Interviewer: What chemical problem does this site on bacterioferritin pose?

Designer: A binder must cover a patch of leucines, valines and phenylalanines while accommodating the charged and polar groups around it. All structures and binding outcomes here are computed, not measured.

Interviewer: The target sequence is: MAHTEPLELDQKALDRARQNLGDGAVTPSSGPYTEAIVRLLNDALATELVCVLRYKRHHFTAKGLASPAVADEFMVHANAEAGHGDRLAERIVQLGGEPDFHPDKLLARSHADYDESLDLKAMIKANLIAERVAVESYRQMVHLIGDKDPTTRRLLEEILSDEEEHADELSDLLES

The starting minibinder is: MSLTKEDAREIMDGLFEAFTELNADKYKAILAKFGFTTEEDVYAFFRALFAAQTPEEFAEMVQEYARRK

A model of the two together, with the target as the first chain:
Amino acid sequence: MAHTEPLELDQKALDRARQNLGDGAVTPSSGPYTEAIVRLLNDALATELVCVLRYKRHHFTAKGLASPAVADEFMVHANAEAGHGDRLAERIVQLGGEPDFHPDKLLARSHADYDESLDLKAMIKANLIAERVAVESYRQMVHLIGDKDPTTRRLLEEILSDEEEHADELSDLLES
Amino acid sequence: MSLTKEDAREIMDGLFEAFTELNADKYKAILAKFGFTTEEDVYAFFRALFAAQTPEEFAEMVQEYARRK
């Protein structure tokens, strides 16, 4: 069945947006999914922060090996993941939520894979696995968000693209 | 309090392992071994771990934090 509603703005929502200045960027058409979206973003934030620390550990570990270029690549990726964390935290605040940086909760919320390895090829593989999980997670989140929050969707799409690049780069390193 | 560079390295390695293992109890246990048990301590060491670009930079940050305590 085709929708026949006019292509017009909702004047009542616009009138309500003139109110409630304390809500900042959260306006009448933002709901009702904002709390659920904040929870998804905090889960993503936790995953990013764990990934930062995994890449840093691998960078520090790899510096003692005969492959300084790979060690440098791990730090480049760590800094990229930190940037993703910053953007997620900023969006959570814009939605009226509170970014959760507590280490206990980060470890509980993370989707990141556990890594015990210290040799170079195993580190590359572990990071590739983590990036593939991140790609799948962000792809699912983009789908779940849909048109409920276009700004959050676009942010997640940008991060998804970065994670796909990271996975591609790690895949290349593993084959070389 | 004061930390040696060797203590700082042991802390750093233990905190990285805790995140690699997804083990919050290990994170707290490593800090407690060196006398750091408060919420403020937990955040301070996490911040240092996250910000440091080298093990030496981590050591400097946590040694300064410990000195102020």

Would the binder bind better or worse after Lys28Glu?

Designer: Neither, it is predicted to be similar. On the binder's second helix, Lys28 forms a salt bridge with target Asp104, whereas glutamate puts like charges together. That bridge seems to matter little. Lys28 stays.

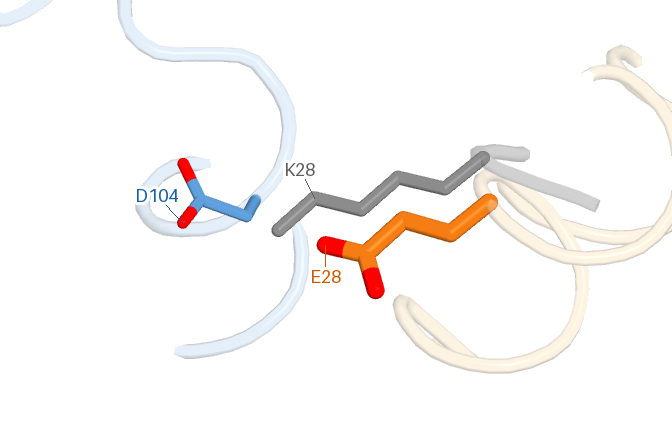
Lys28Glu beside target Asp104, with the old side chain gray, the new one orange and target residues blue. Here and below, any dashes link polar atoms that lie close in one sampled model; only those that persist from model to model count as bonds in the text.

Interviewer: Would you expect Gln53Tyr to loosen the binder's hold?

Designer: Yes, the predicted hold is far looser. Gln53, in a binder loop, only grazes target Lys56, His59, Phe60, Met75 and Asn79, yet tyrosine leaves no reliable bound structure. Those light contacts don't explain so large a loss. Gln53 stays.

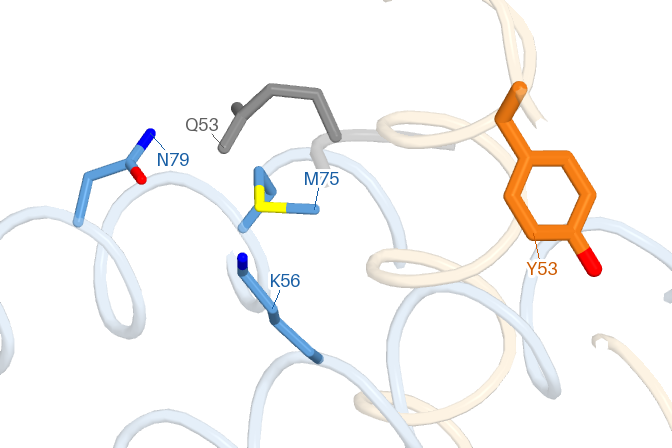
Gln53Tyr overlaid on the earlier pose, with target Lys56, Met75 and Asn79.

Interviewer: Were the binder to carry Phe46Asp, how would it fare?

Designer: Likely worse than the best design so far. Phe46, on the binder's third helix, rests against target Leu53, Pro103 and Leu106. With aspartate the placement becomes uncertain, probably because burying a charge among nonpolar groups is costly. The change is dropped.

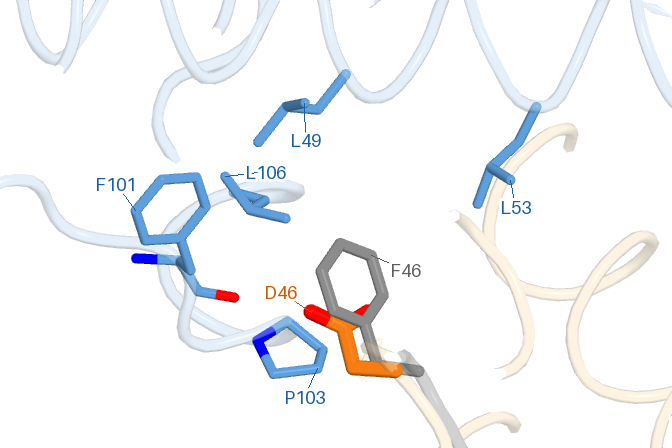
Phe46Asp with target Leu49, Leu53, Phe101, Pro103 and Leu106.

Interviewer: Where does the Met12Asp variant stand?

Designer: Far behind in predicted binding. Met12, on the binder's first helix, lies against target Phe60, and the variant has no dependable pose. A short, charged side chain presumably cannot cover that ring as flexible methionine does, so Met12 remains.

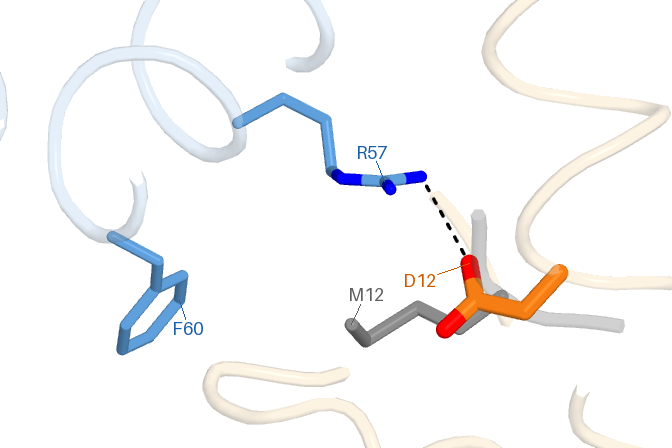
Met12Asp with target Arg57 and Phe60.

Interviewer: Before Phe50Leu goes on an order sheet, does it hurt binding?

Designer: No, it is predicted to help, and it is carried forward. On the third helix, either residue touches target Leu49 and Val52 and hydrogen bonds through its backbone to Lys56. Leucine trades target Ala82 for Leu53, while binder Tyr43 gains contact with target Pro103. The smaller side chain may let the helix sit more snugly.

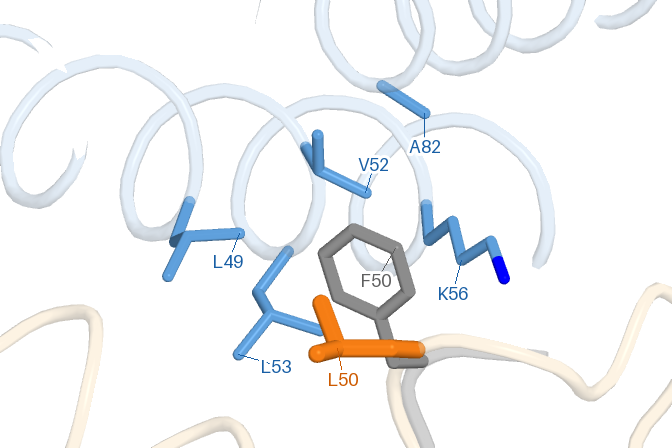
Phe50Leu with target Leu49, Val52, Leu53, Lys56 and Ala82.

Interviewer: Would that design bind better or worse after Phe16Leu?

Designer: Better, by prediction, so this change is kept too. On the first helix, leucine retains the ring's contacts with target Leu53, Arg57 and Phe60 but gives up Lys56. Binder Thr20 also gains contact with target Arg54. A compact nonpolar group seems to fit this space better.

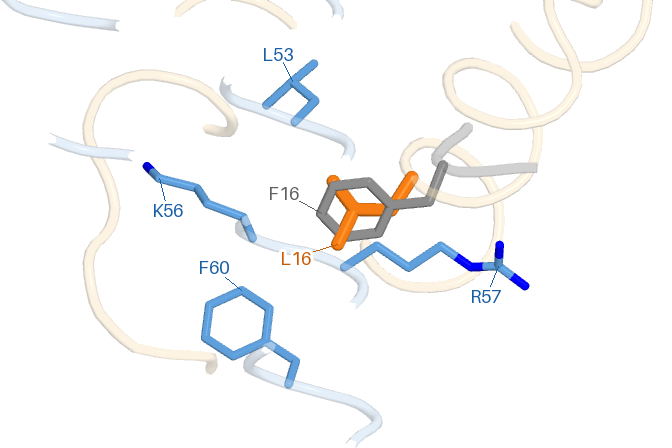
Phe16Leu with target Leu53, Lys56, Arg57 and Phe60.

Interviewer: Would you expect Gln53Val to loosen the hold?

Designer: Yes, the modelled hold loosens greatly. In the best design so far, the loop's Gln53 hydrogen bonds to target Asn79. Valine's side chain cannot make that bond, which may be why no convincing pose emerges. Glutamine stays.

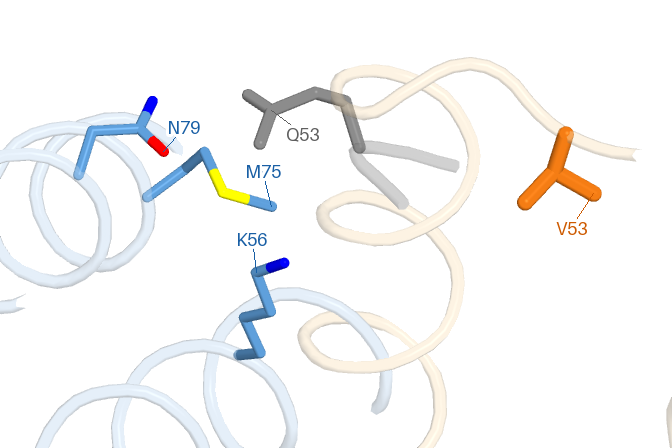
Gln53Val overlaid on the earlier pose, with target Lys56, Met75 and Asn79.

Interviewer: Were it Gln53Gly instead, how would the binder fare?

Designer: Likely worse, so it is not adopted. Glycine loses the bond to target Asn79 and only brushes Phe60 and Met75. Perhaps losing the polar side chain costs something, and putting a ring or a branched group in its place costs more.

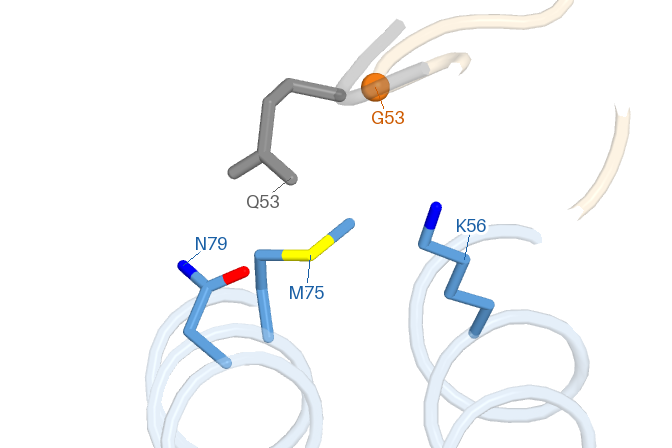
Gln53Gly with target Lys56, Met75 and Asn79.

Interviewer: Where does Val42Arg stand against the best design so far?

Designer: Ahead in the predictions, and it is carried forward. Valine, on the third helix, touches target Pro103, while arginine lies against Asp104 and forms a salt bridge with it. Binder Lys28 loses its own bridge there, and binder Glu17 gains one with target Arg57. The new pairings may outweigh the costs, which include binder Glu21 nearing target Glu116 and binder Phe19 leaving target Val50.

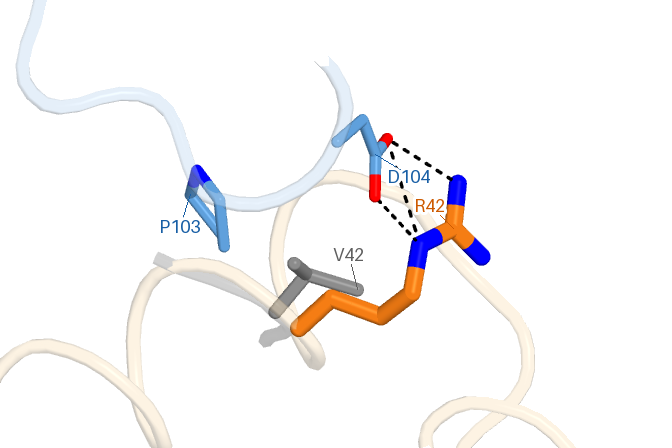
Val42Arg with target Pro103 and Asp104.

Interviewer: Before anyone orders Leu16Arg, does it hurt binding?

Designer: Yes, predicted binding suffers badly. Leucine nestles against target Leu53, Arg57 and Phe60, but the arginine variant cannot be placed reliably. A long, positive side chain probably suits neither the nonpolar neighbours nor Arg57. Leu16 stays.

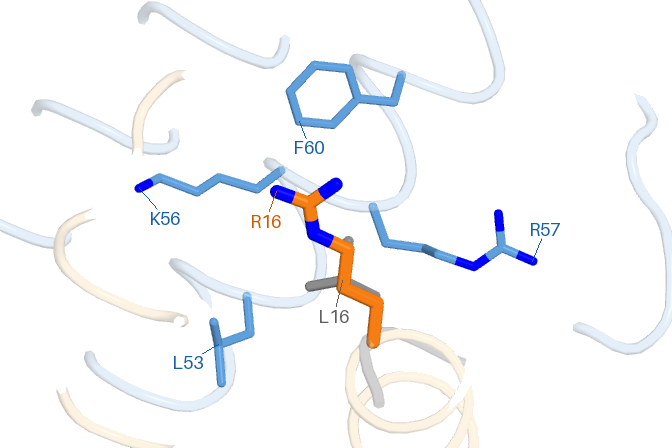
Leu16Arg with target Leu53, Lys56, Arg57 and Phe60.

Interviewer: And after Leu16Tyr, is binding better or worse?

Designer: Far worse, the prediction says. Tyrosine keeps leucine's contacts and adds target Lys56, but elsewhere binder Met12 loses target Phe60, binder Glu17 its bridge to target Arg57, and binder Leu22 its contact with target Asp113. The bulky ring may displace the first helix, consistent with leucine also beating phenylalanine. Leucine remains.

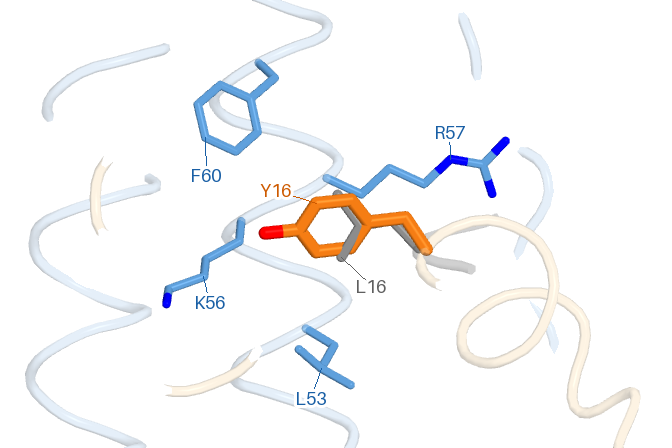
Leu16Tyr with target Leu53, Lys56, Arg57 and Phe60.

Interviewer: Would you expect Phe19Val to loosen the hold?

Designer: No, it is predicted to tighten it, and the change is kept. This first-helix position still touches target Leu53 and Leu107, and swaps Leu106 for Val50. Binder Leu22 also reaches target Val50, and binder Ala24 and Tyr27 reach target Leu107, although binder Thr20 loses its hydrogen bonds to target Arg57 and Asp115. Less bulk may let the neighbours close over the nonpolar patch.

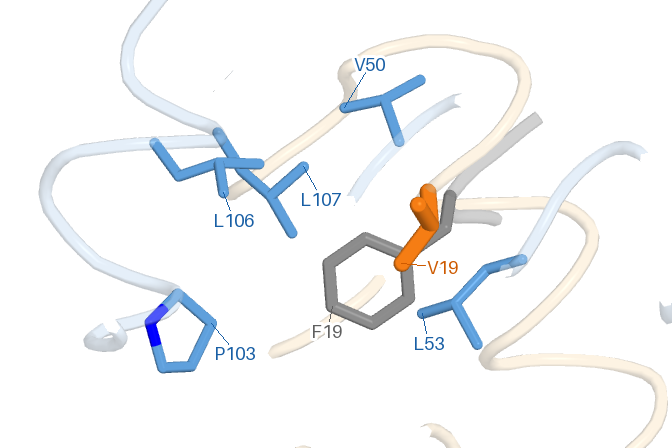
Phe19Val with target Val50, Leu53, Pro103, Leu106 and Leu107.

Interviewer: Were the binder to carry Glu39Ser, how would it fare?

Designer: Likely on par with the best design so far. Glu39, on the binder's third helix, touches target His102 and sits near the like charge of Asp104. Serine keeps the backbone bond to His102 and adds hydrogen bonds to both, while binder Arg42 loses its packing against Asp104. The effects may cancel, and Glu39 stays.

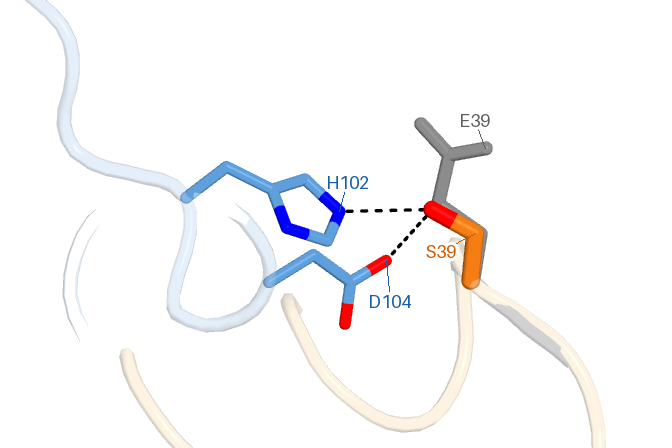
Glu39Ser with target His102 and Asp104.

Interviewer: Where does the Tyr43Glu trial stand?

Designer: About level in predicted binding, so tyrosine stays. From the third helix, its ring leans on target Phe101 and His102, which glutamate merely skims. Binder Glu39 loses its backbone bond to target His102, but binder Arg47 meets target Phe101, possibly compensating.

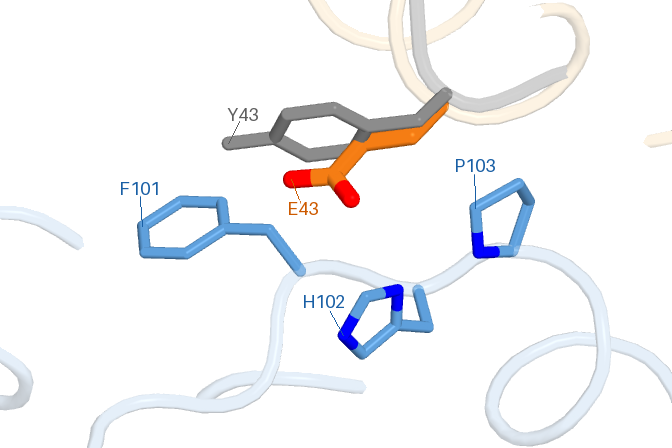
Tyr43Glu with target Phe101, His102 and Pro103.

Interviewer: Before Leu49Trp goes on the order sheet, does it hurt binding?

Designer: Yes, computed binding suffers severely. The binder's Leu49, on the third helix, contacts target Leu53 and makes a backbone hydrogen bond to Lys56. Tryptophan yields no trustworthy pose, plausibly because its double ring lacks room. The change is dropped.

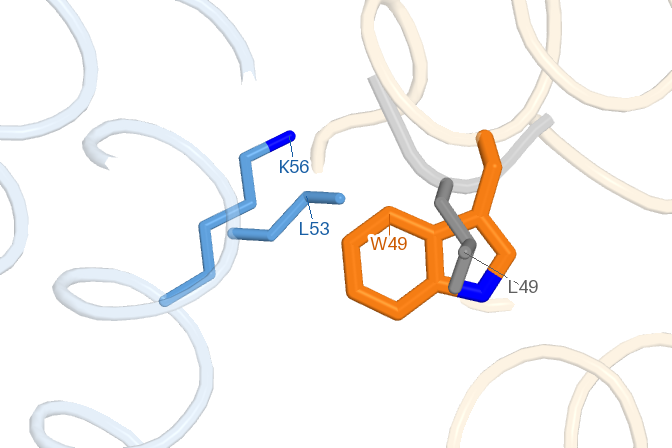
Leu49Trp with target Leu53 and Lys56.

Interviewer: Which design ranks highest overall?

Designer: The one carrying Phe50Leu, Phe16Leu, Val42Arg and Phe19Val, which is predicted to bind far better than the start. Its sequence is: MSLTKEDAREIMDGLLEAVTELNADKYKAILAKFGFTTEEDRYAFFRALLAAQTPEEFAEMVQEYARRK

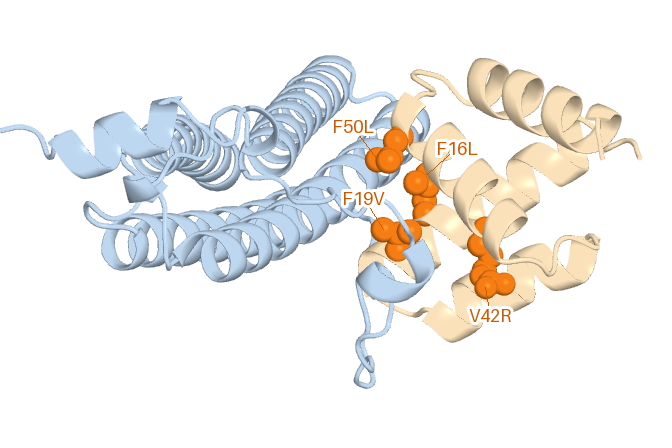
The final complex, with the target pale blue, the binder pale orange and side chains that differ from the start as orange spheres.

Interviewer: What does this target want from a binder?

Designer: The predictions favor closely fitted nonpolar side chains around target Leu53: binder Leu16, Val19, Leu49 and Leu50, with a ring retained at Phe46, and Met12 covering target Phe60. At the rim, they favor binder Arg42 paired with target Asp104, and binder Gln53 bonded to target Asn79. The backbone at binder positions 49, 50 and 52 holds target Lys56, while positions 28, 39 and 43 tolerate the changes tried.

They disfavor aspartate at binder positions 12 and 46, arginine or tyrosine at 16, tryptophan at 49, and tyrosine, valine or glycine at 53. At 16, 19 and 50, they prefer a smaller aliphatic group to phenylalanine, apparently because it lets neighbouring residues reach the target too.